# Fitting a minibinder to a helix of a CopG domain protein

How do you cover a long, greasy stripe on a helix when charged side chains line its edges? That was the problem posed by our target, a bacterial ribbon-helix-helix protein containing a CopG domain. Its nonpolar side chains offered surface to bury, while their charged neighbours needed water or a partner.

Here is the target: MSTPVRQEIMLRKPILMPPGMIKKVDKIAKNKKVSFAKVVREAVNAFDDEVSSDDDVILEALADTMTKTTQEVLRKIKELEKRLDDTHAMLEAQ

And here is the starting binder, with three helices and 89 residues: SDDEAFKAEAREAIGLLEGMRASLGAYLAAHPGASRHIYIIYSNINKMIALFERAVAEKDDEERARLLKQWRALELDTLAHIKKVKQGQ

Predicted structure:
Amino acid sequence: MSTPVRQEIMLRKPILMPPGMIKKVDKIAKNKKVSFAKVVREAVNAFDDEVSSDDDVILEALADTMTKTTQEVLRKIKELEKRLDDTHAMLEAQ
Amino acid sequence: SDDEAFKAEAREAIGLLEGMRASLGAYLAAHPGASRHIYIIYSNINKMIALFERAVAEKDDEERARLLKQWRALELDTLAHIKKVKQGQ
């Protein structure tokens, strides 16, 4: 009932763009047979500013977990090396 | 036996690394512009898992020790890159 009946209010906001960016958008619009404005709106909708902030939190937690895991594995390696050294010492005594 | 104890510890280490690889893989799939340090960490984890798998299959204790020395070098390098990531690089 809701979505296709209502039209969004479109407002004009002049925006300066570098000429290379304008040409890129024009090319995409022509290839996809859509308006310049539609290409820009789709690009903005695809941009997720919120993900950038959450990514910093996720990355910090990941780095902390990686540090702890790597240190745990290092402790296991030291145990494995000790077992091998003990076995070698027994074989030499034979 | 000492051989079964070695294999058990090596398999535990593989499990920990596989968990870390899964988390990093998911992160990289979601973030194609991720720091090059994270890609290096991921590559090192794959190498470390392969080294432990070789050590599990290896019967010669001297070869096992050589593989663990290679693993220690990779771990130190990996820790250095983790520190870079924590510093925002």

Every structure and effect here came from a computer's prediction of the interface, not from measurement. We'll compare each variant with the baseline, meaning the best design up to that point.

## A13Y

The first variant, A13Y, was predicted to bind more weakly. Ala13, on binder helix 1, had only grazed the target's Val73 and Lys76, and with tyrosine the binder could not be placed reliably. Perhaps the ring needed more room than was available. Alanine stayed.

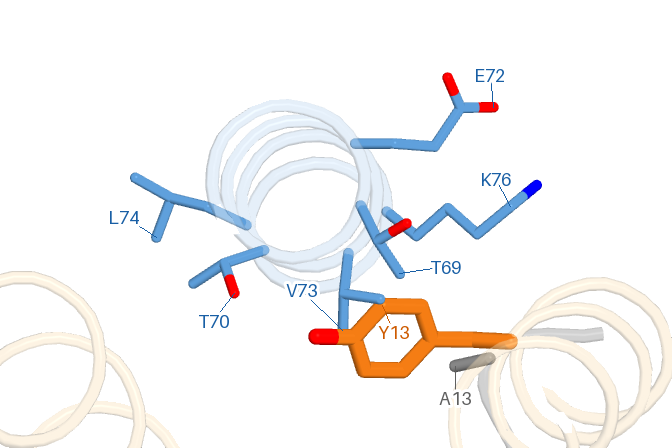
A13Y laid onto the earlier pose, with the old side chain gray, the new one orange, and target residues including Val73 and Lys76 blue. Dashes in these pictures mark polar contacts in a single prediction; some don't hold up in repeat predictions, and the text doesn't count them.

## D2L

The predicted effect of D2L was negative. Asp2 had lightly brushed target Thr87, and the leucine variant gave no trustworthy binding arrangement. So faint a contact explains little, though aspartate often stabilizes the beginning of a helix and may have done so here.

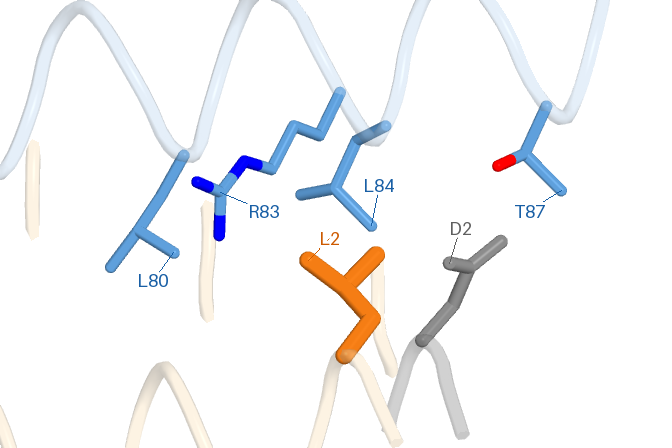
D2L with the target's Leu80, Arg83, Leu84 and Thr87.

## E75A

With E75A, the design was predicted to bind more tightly. On helix 3, Glu75 had rested against target Thr70 and Leu74; alanine kept only Leu74. The binder's Trp71 and Arg72 now reached that leucine too, and its Leu68 met target Ile77, although its Leu17 lost target Val73. Removing a charge from this largely nonpolar patch plausibly let the helices settle together. This became the baseline.

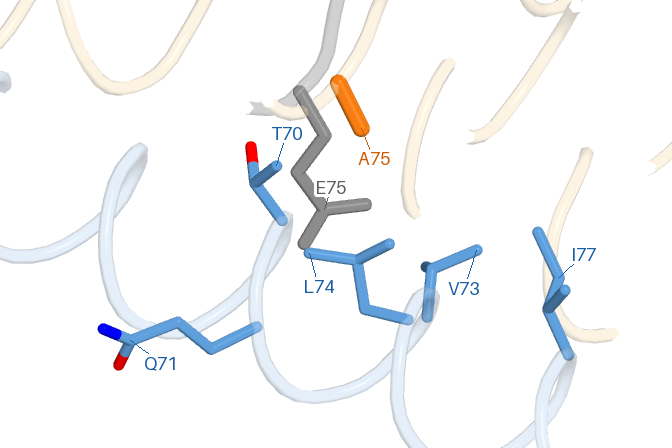
E75A beside target Thr70, Leu74 and Ile77.

## K69E

K69E left predicted binding about the same. Before and after this charge reversal on helix 3, the side chain merely skimmed target Glu81, probably too loosely for charge to matter. Lysine was retained.

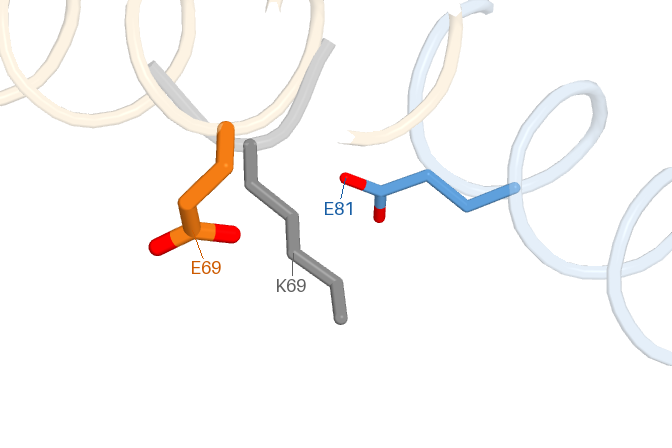
K69E and the target's Glu81.

## F6M

F6M was predicted to weaken binding. Methionine, like phenylalanine, lay against target Leu80 from helix 1. But the binder's Glu9, Phe52 and Asp61 lost their packing with target Leu80, Val73 and Leu84, respectively, while its Leu17 regained Val73. The rigid ring may have supported the surrounding interface better than a flexible chain could.

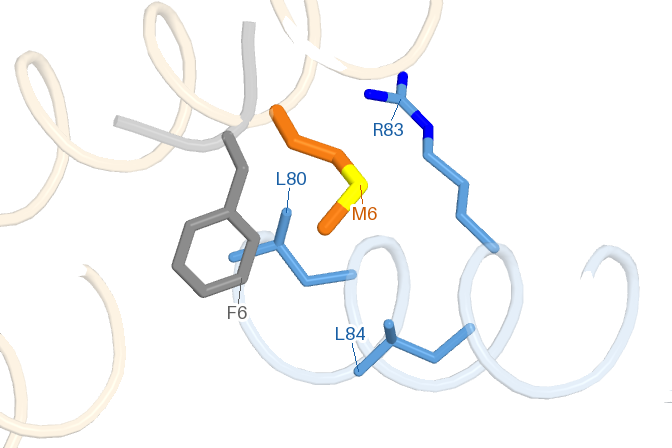
F6M near target Leu80, Arg83 and Leu84.

## L24K

The L24K variant was predicted to bind worse. Leu24, on helix 1, had nestled against target Leu62 and Met66. With lysine, the binder adopted a different pose, and the new side chain only brushed target Asp55, Ile58 and Leu59. The cost of burying a charge in the greasy stripe is a likely reason.

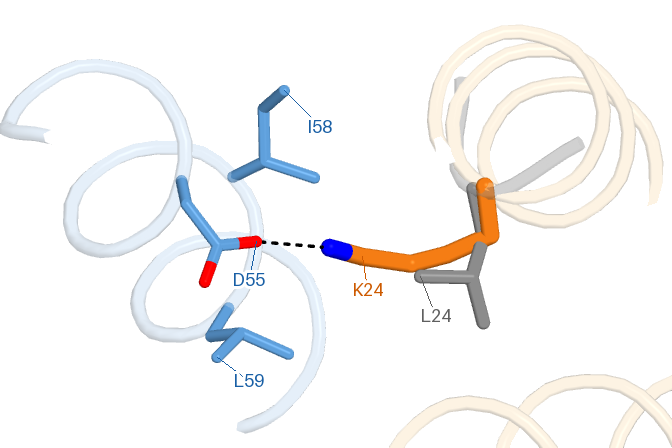
L24K, with the old binder laid onto the new pose, near target Asp55, Ile58 and Leu59.

## K69S

K69S was predicted to be harmless, though it brought no advantage. Serine gave up lysine's glancing contact with target Glu81, again suggesting that this contact contributed little.

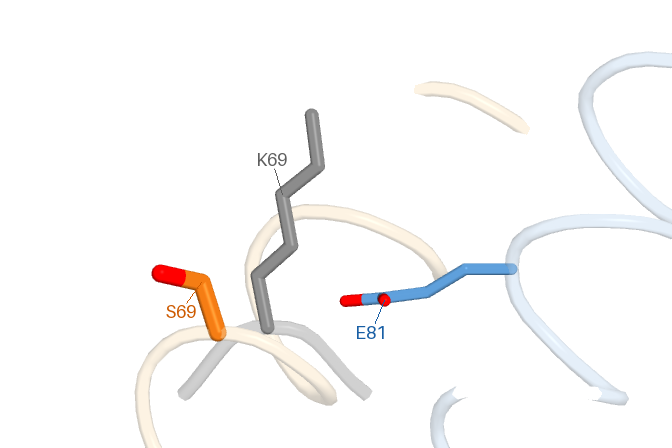
K69S shown with target Glu81.

## V85I

For V85I, the predicted effect was neutral. Both branched side chains met target Leu59 from the end of helix 3. Elsewhere, helix 1 gained packing and helix 3 lost some, perhaps an even trade. The baseline kept valine.

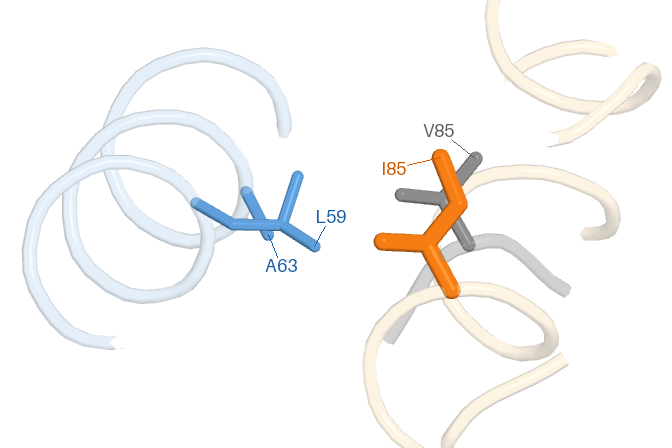
V85I alongside target Leu59 and Ala63.

## E62D

Predicted binding hardly changed with E62D. Early in helix 3, glutamate had just reached target His88, whereas the shorter aspartate found no consistent partner. This position appeared peripheral.

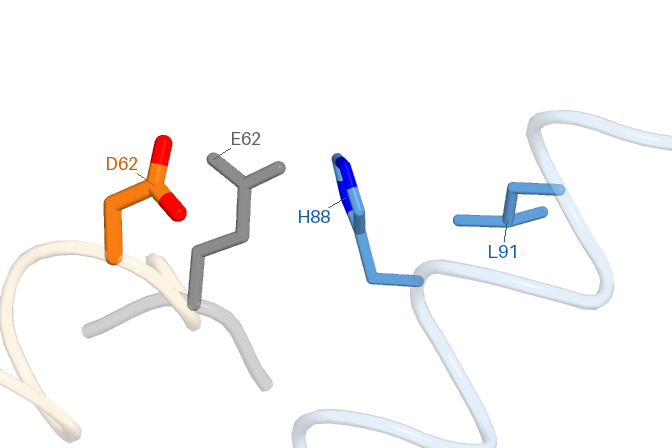
E62D with the target's His88 and Leu91.

## R64K

The R64K variant was predicted to bind about as well as the baseline. On helix 3, lysine sat against target Leu84, which arginine had only grazed, and binder Phe6 also reached that leucine. Notice that extra contacts did not guarantee a predicted gain. Arginine stayed.

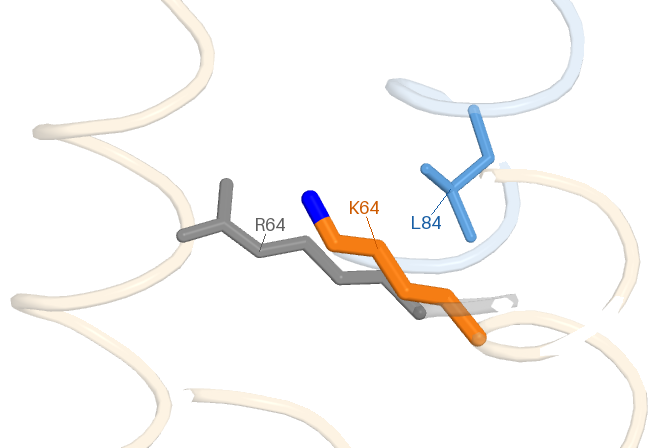
R64K next to target Leu84.

## I41M

I41M was predicted to be harmful. Either side chain reached target Met66 from helix 2, and binder Ile45 now joined in. However, the binder's Leu68 and Leu79 lost target Glu81 and Gln71, respectively. The longer methionine may have shifted how the whole bundle sat.

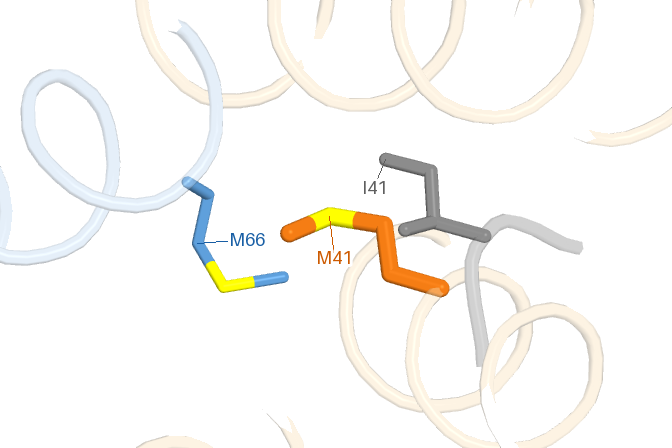
I41M and the target's Met66.

## I38L

I38L was predicted to strengthen binding. Ile38, on helix 2, had pressed against target Leu59, while leucine only skimmed Leu59 and Met66. Binder Leu17 regained target Val73, but the binder's Leu24 and Arg72 lost target Leu62 and Leu74, respectively. These contacts don't readily explain the result. The mutation joined E75A in the baseline.

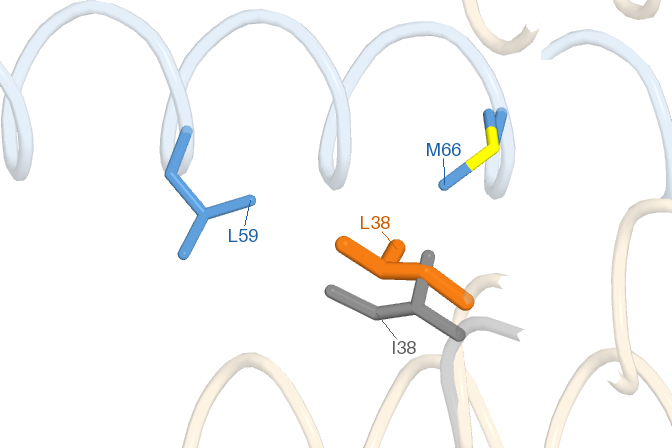
I38L near target Leu59 and Met66.

## H31E

H31E made little difference to predicted binding. In the loop after helix 1, histidine had lightly touched target Asp55, and glutamate put a like charge near it. Water or loop movement may have softened the repulsion. Histidine remained.

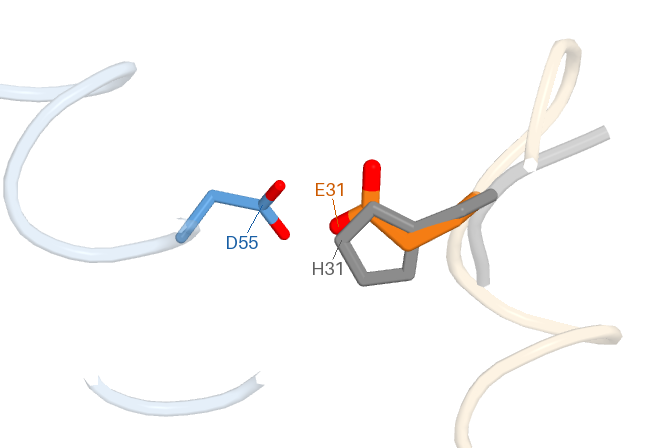
H31E beside target Asp55.

## A34K

A34K had a neutral predicted effect. In the same loop, alanine had lacked a regular target partner. Lysine brushed target Leu59, and binder His31 formed a hydrogen bond with target Asp55. Those edge contacts apparently added little, and the mutation was not kept.

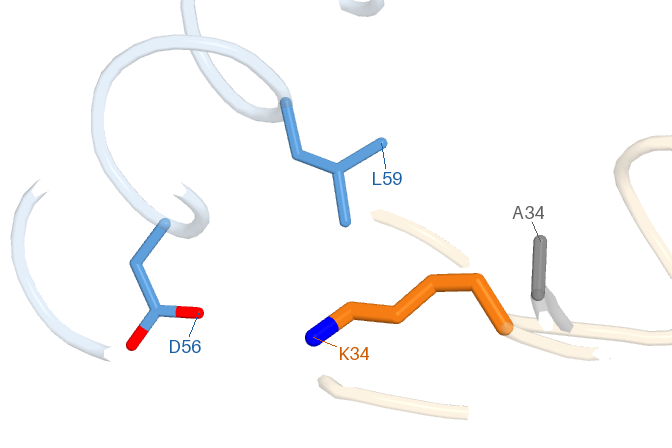
A34K, with the old binder laid onto the new pose, near target Asp56 and Leu59.

## K69H

With K69H, predicted binding held steady. Histidine, like lysine, made only marginal contact with target Glu81. Glutamate, serine and histidine had now all been tolerated here, and none displaced lysine.

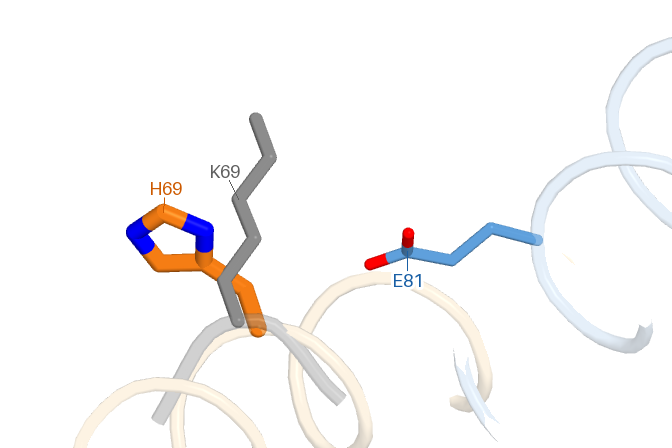
K69H alongside target Glu81.

## L68Y

L68Y was predicted to be neither helpful nor harmful. On helix 3, tyrosine preserved leucine's contacts with target Leu80 and Glu81 but exchanged Ile77 for Leu84. Farther away, binder His31 gained a hydrogen bond to target Asp55. There seemed to be room for a ring but no reward, so leucine stayed.

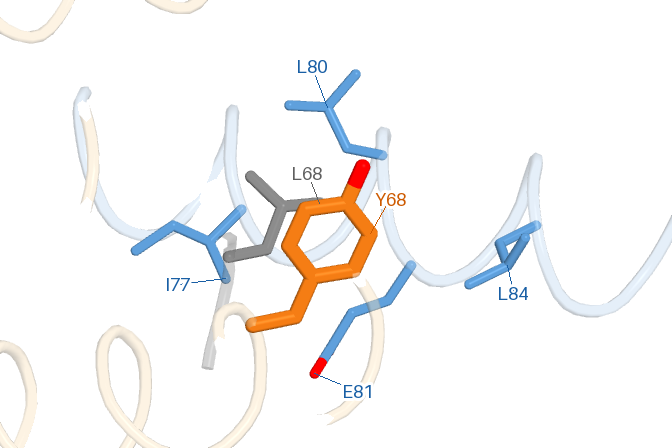
L68Y among target Ile77, Leu80, Glu81 and Leu84.

## W71I

The W71I variant was predicted to bind better. Isoleucine maintained tryptophan's packing against target Ile77, which its helix 3 neighbour Arg72 now also reached. Binder Glu9 switched its salt bridge from target Lys76 to Arg83 while settling against Lys76, and binder Asp2 lost its hydrogen bond to target Thr87. The smaller nonpolar side chain may have allowed a closer fit. This mutation was carried forward.

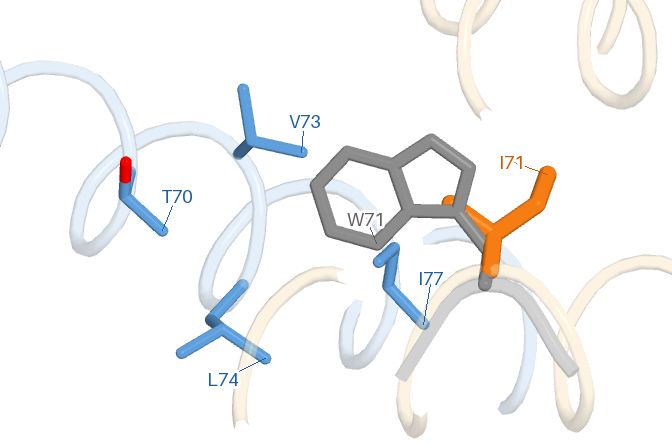
W71I with target Thr70, Val73, Leu74 and Ile77.

## L68V

L68V was predicted to leave binding essentially unchanged. Valine retained target Glu81 but lost Leu80. Meanwhile, binder Leu79 gained target Leu74, and binder Glu9 moved its salt bridge back to target Lys76. Since tyrosine had also been tolerated, size seemed fairly unimportant at binder position 68. The baseline stood.

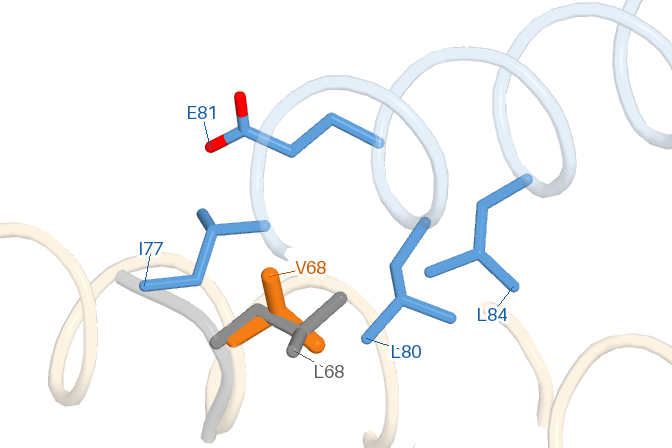
L68V near target Ile77, Leu80, Glu81 and Leu84.

## E75A, I38L and W71I together

The best design carried these three mutations and was predicted to bind far more tightly than the start, with a confidently modelled interface.

Here is its sequence: SDDEAFKAEAREAIGLLEGMRASLGAYLAAHPGASRHLYIIYSNINKMIALFERAVAEKDDEERARLLKQIRALALDTLAHIKKVKQGQ

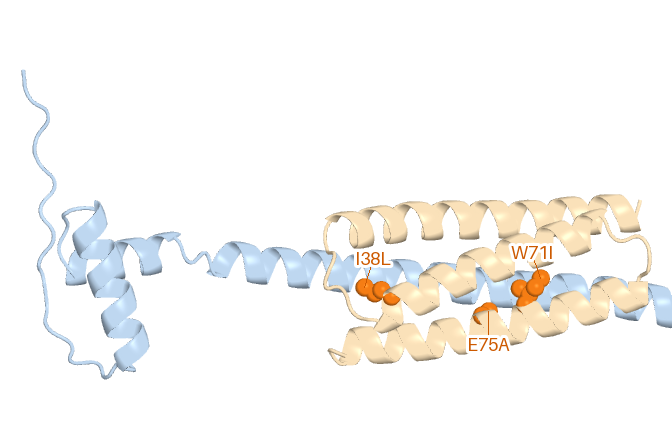
The whole final complex, with the target pale blue, the binder pale orange, and the side chains from I38L, W71I and E75A as orange spheres.

So what did this target want? The predictions favored nonpolar cover along its helix. Binder Phe6 covered target Leu80 and Leu84; binder Leu16, Leu17 and Phe52 surrounded target Val73; binder Met20, Leu24, Ile41 and Ile82 enclosed target Met66; and binder Tyr27 and Val85 met target Leu59. Along the edges, the binder's Glu9, Glu12, Arg72 and Lys86 paired with target Arg83, Lys76, Glu81 and Asp64, respectively, although no mutation tested those pairs directly.

Among the binder positions tested, the predictions favored alanine at 75, isoleucine over tryptophan at 71, and leucine at 38, while positions such as 68 and 69 were permissive. They argued against a bulky ring at 13, a positive charge at 24, leucine in place of Asp2, and flexible methionine at 6 or 41. In these models, a side chain facing the stripe needed a suitable shape as well as a greasy surface.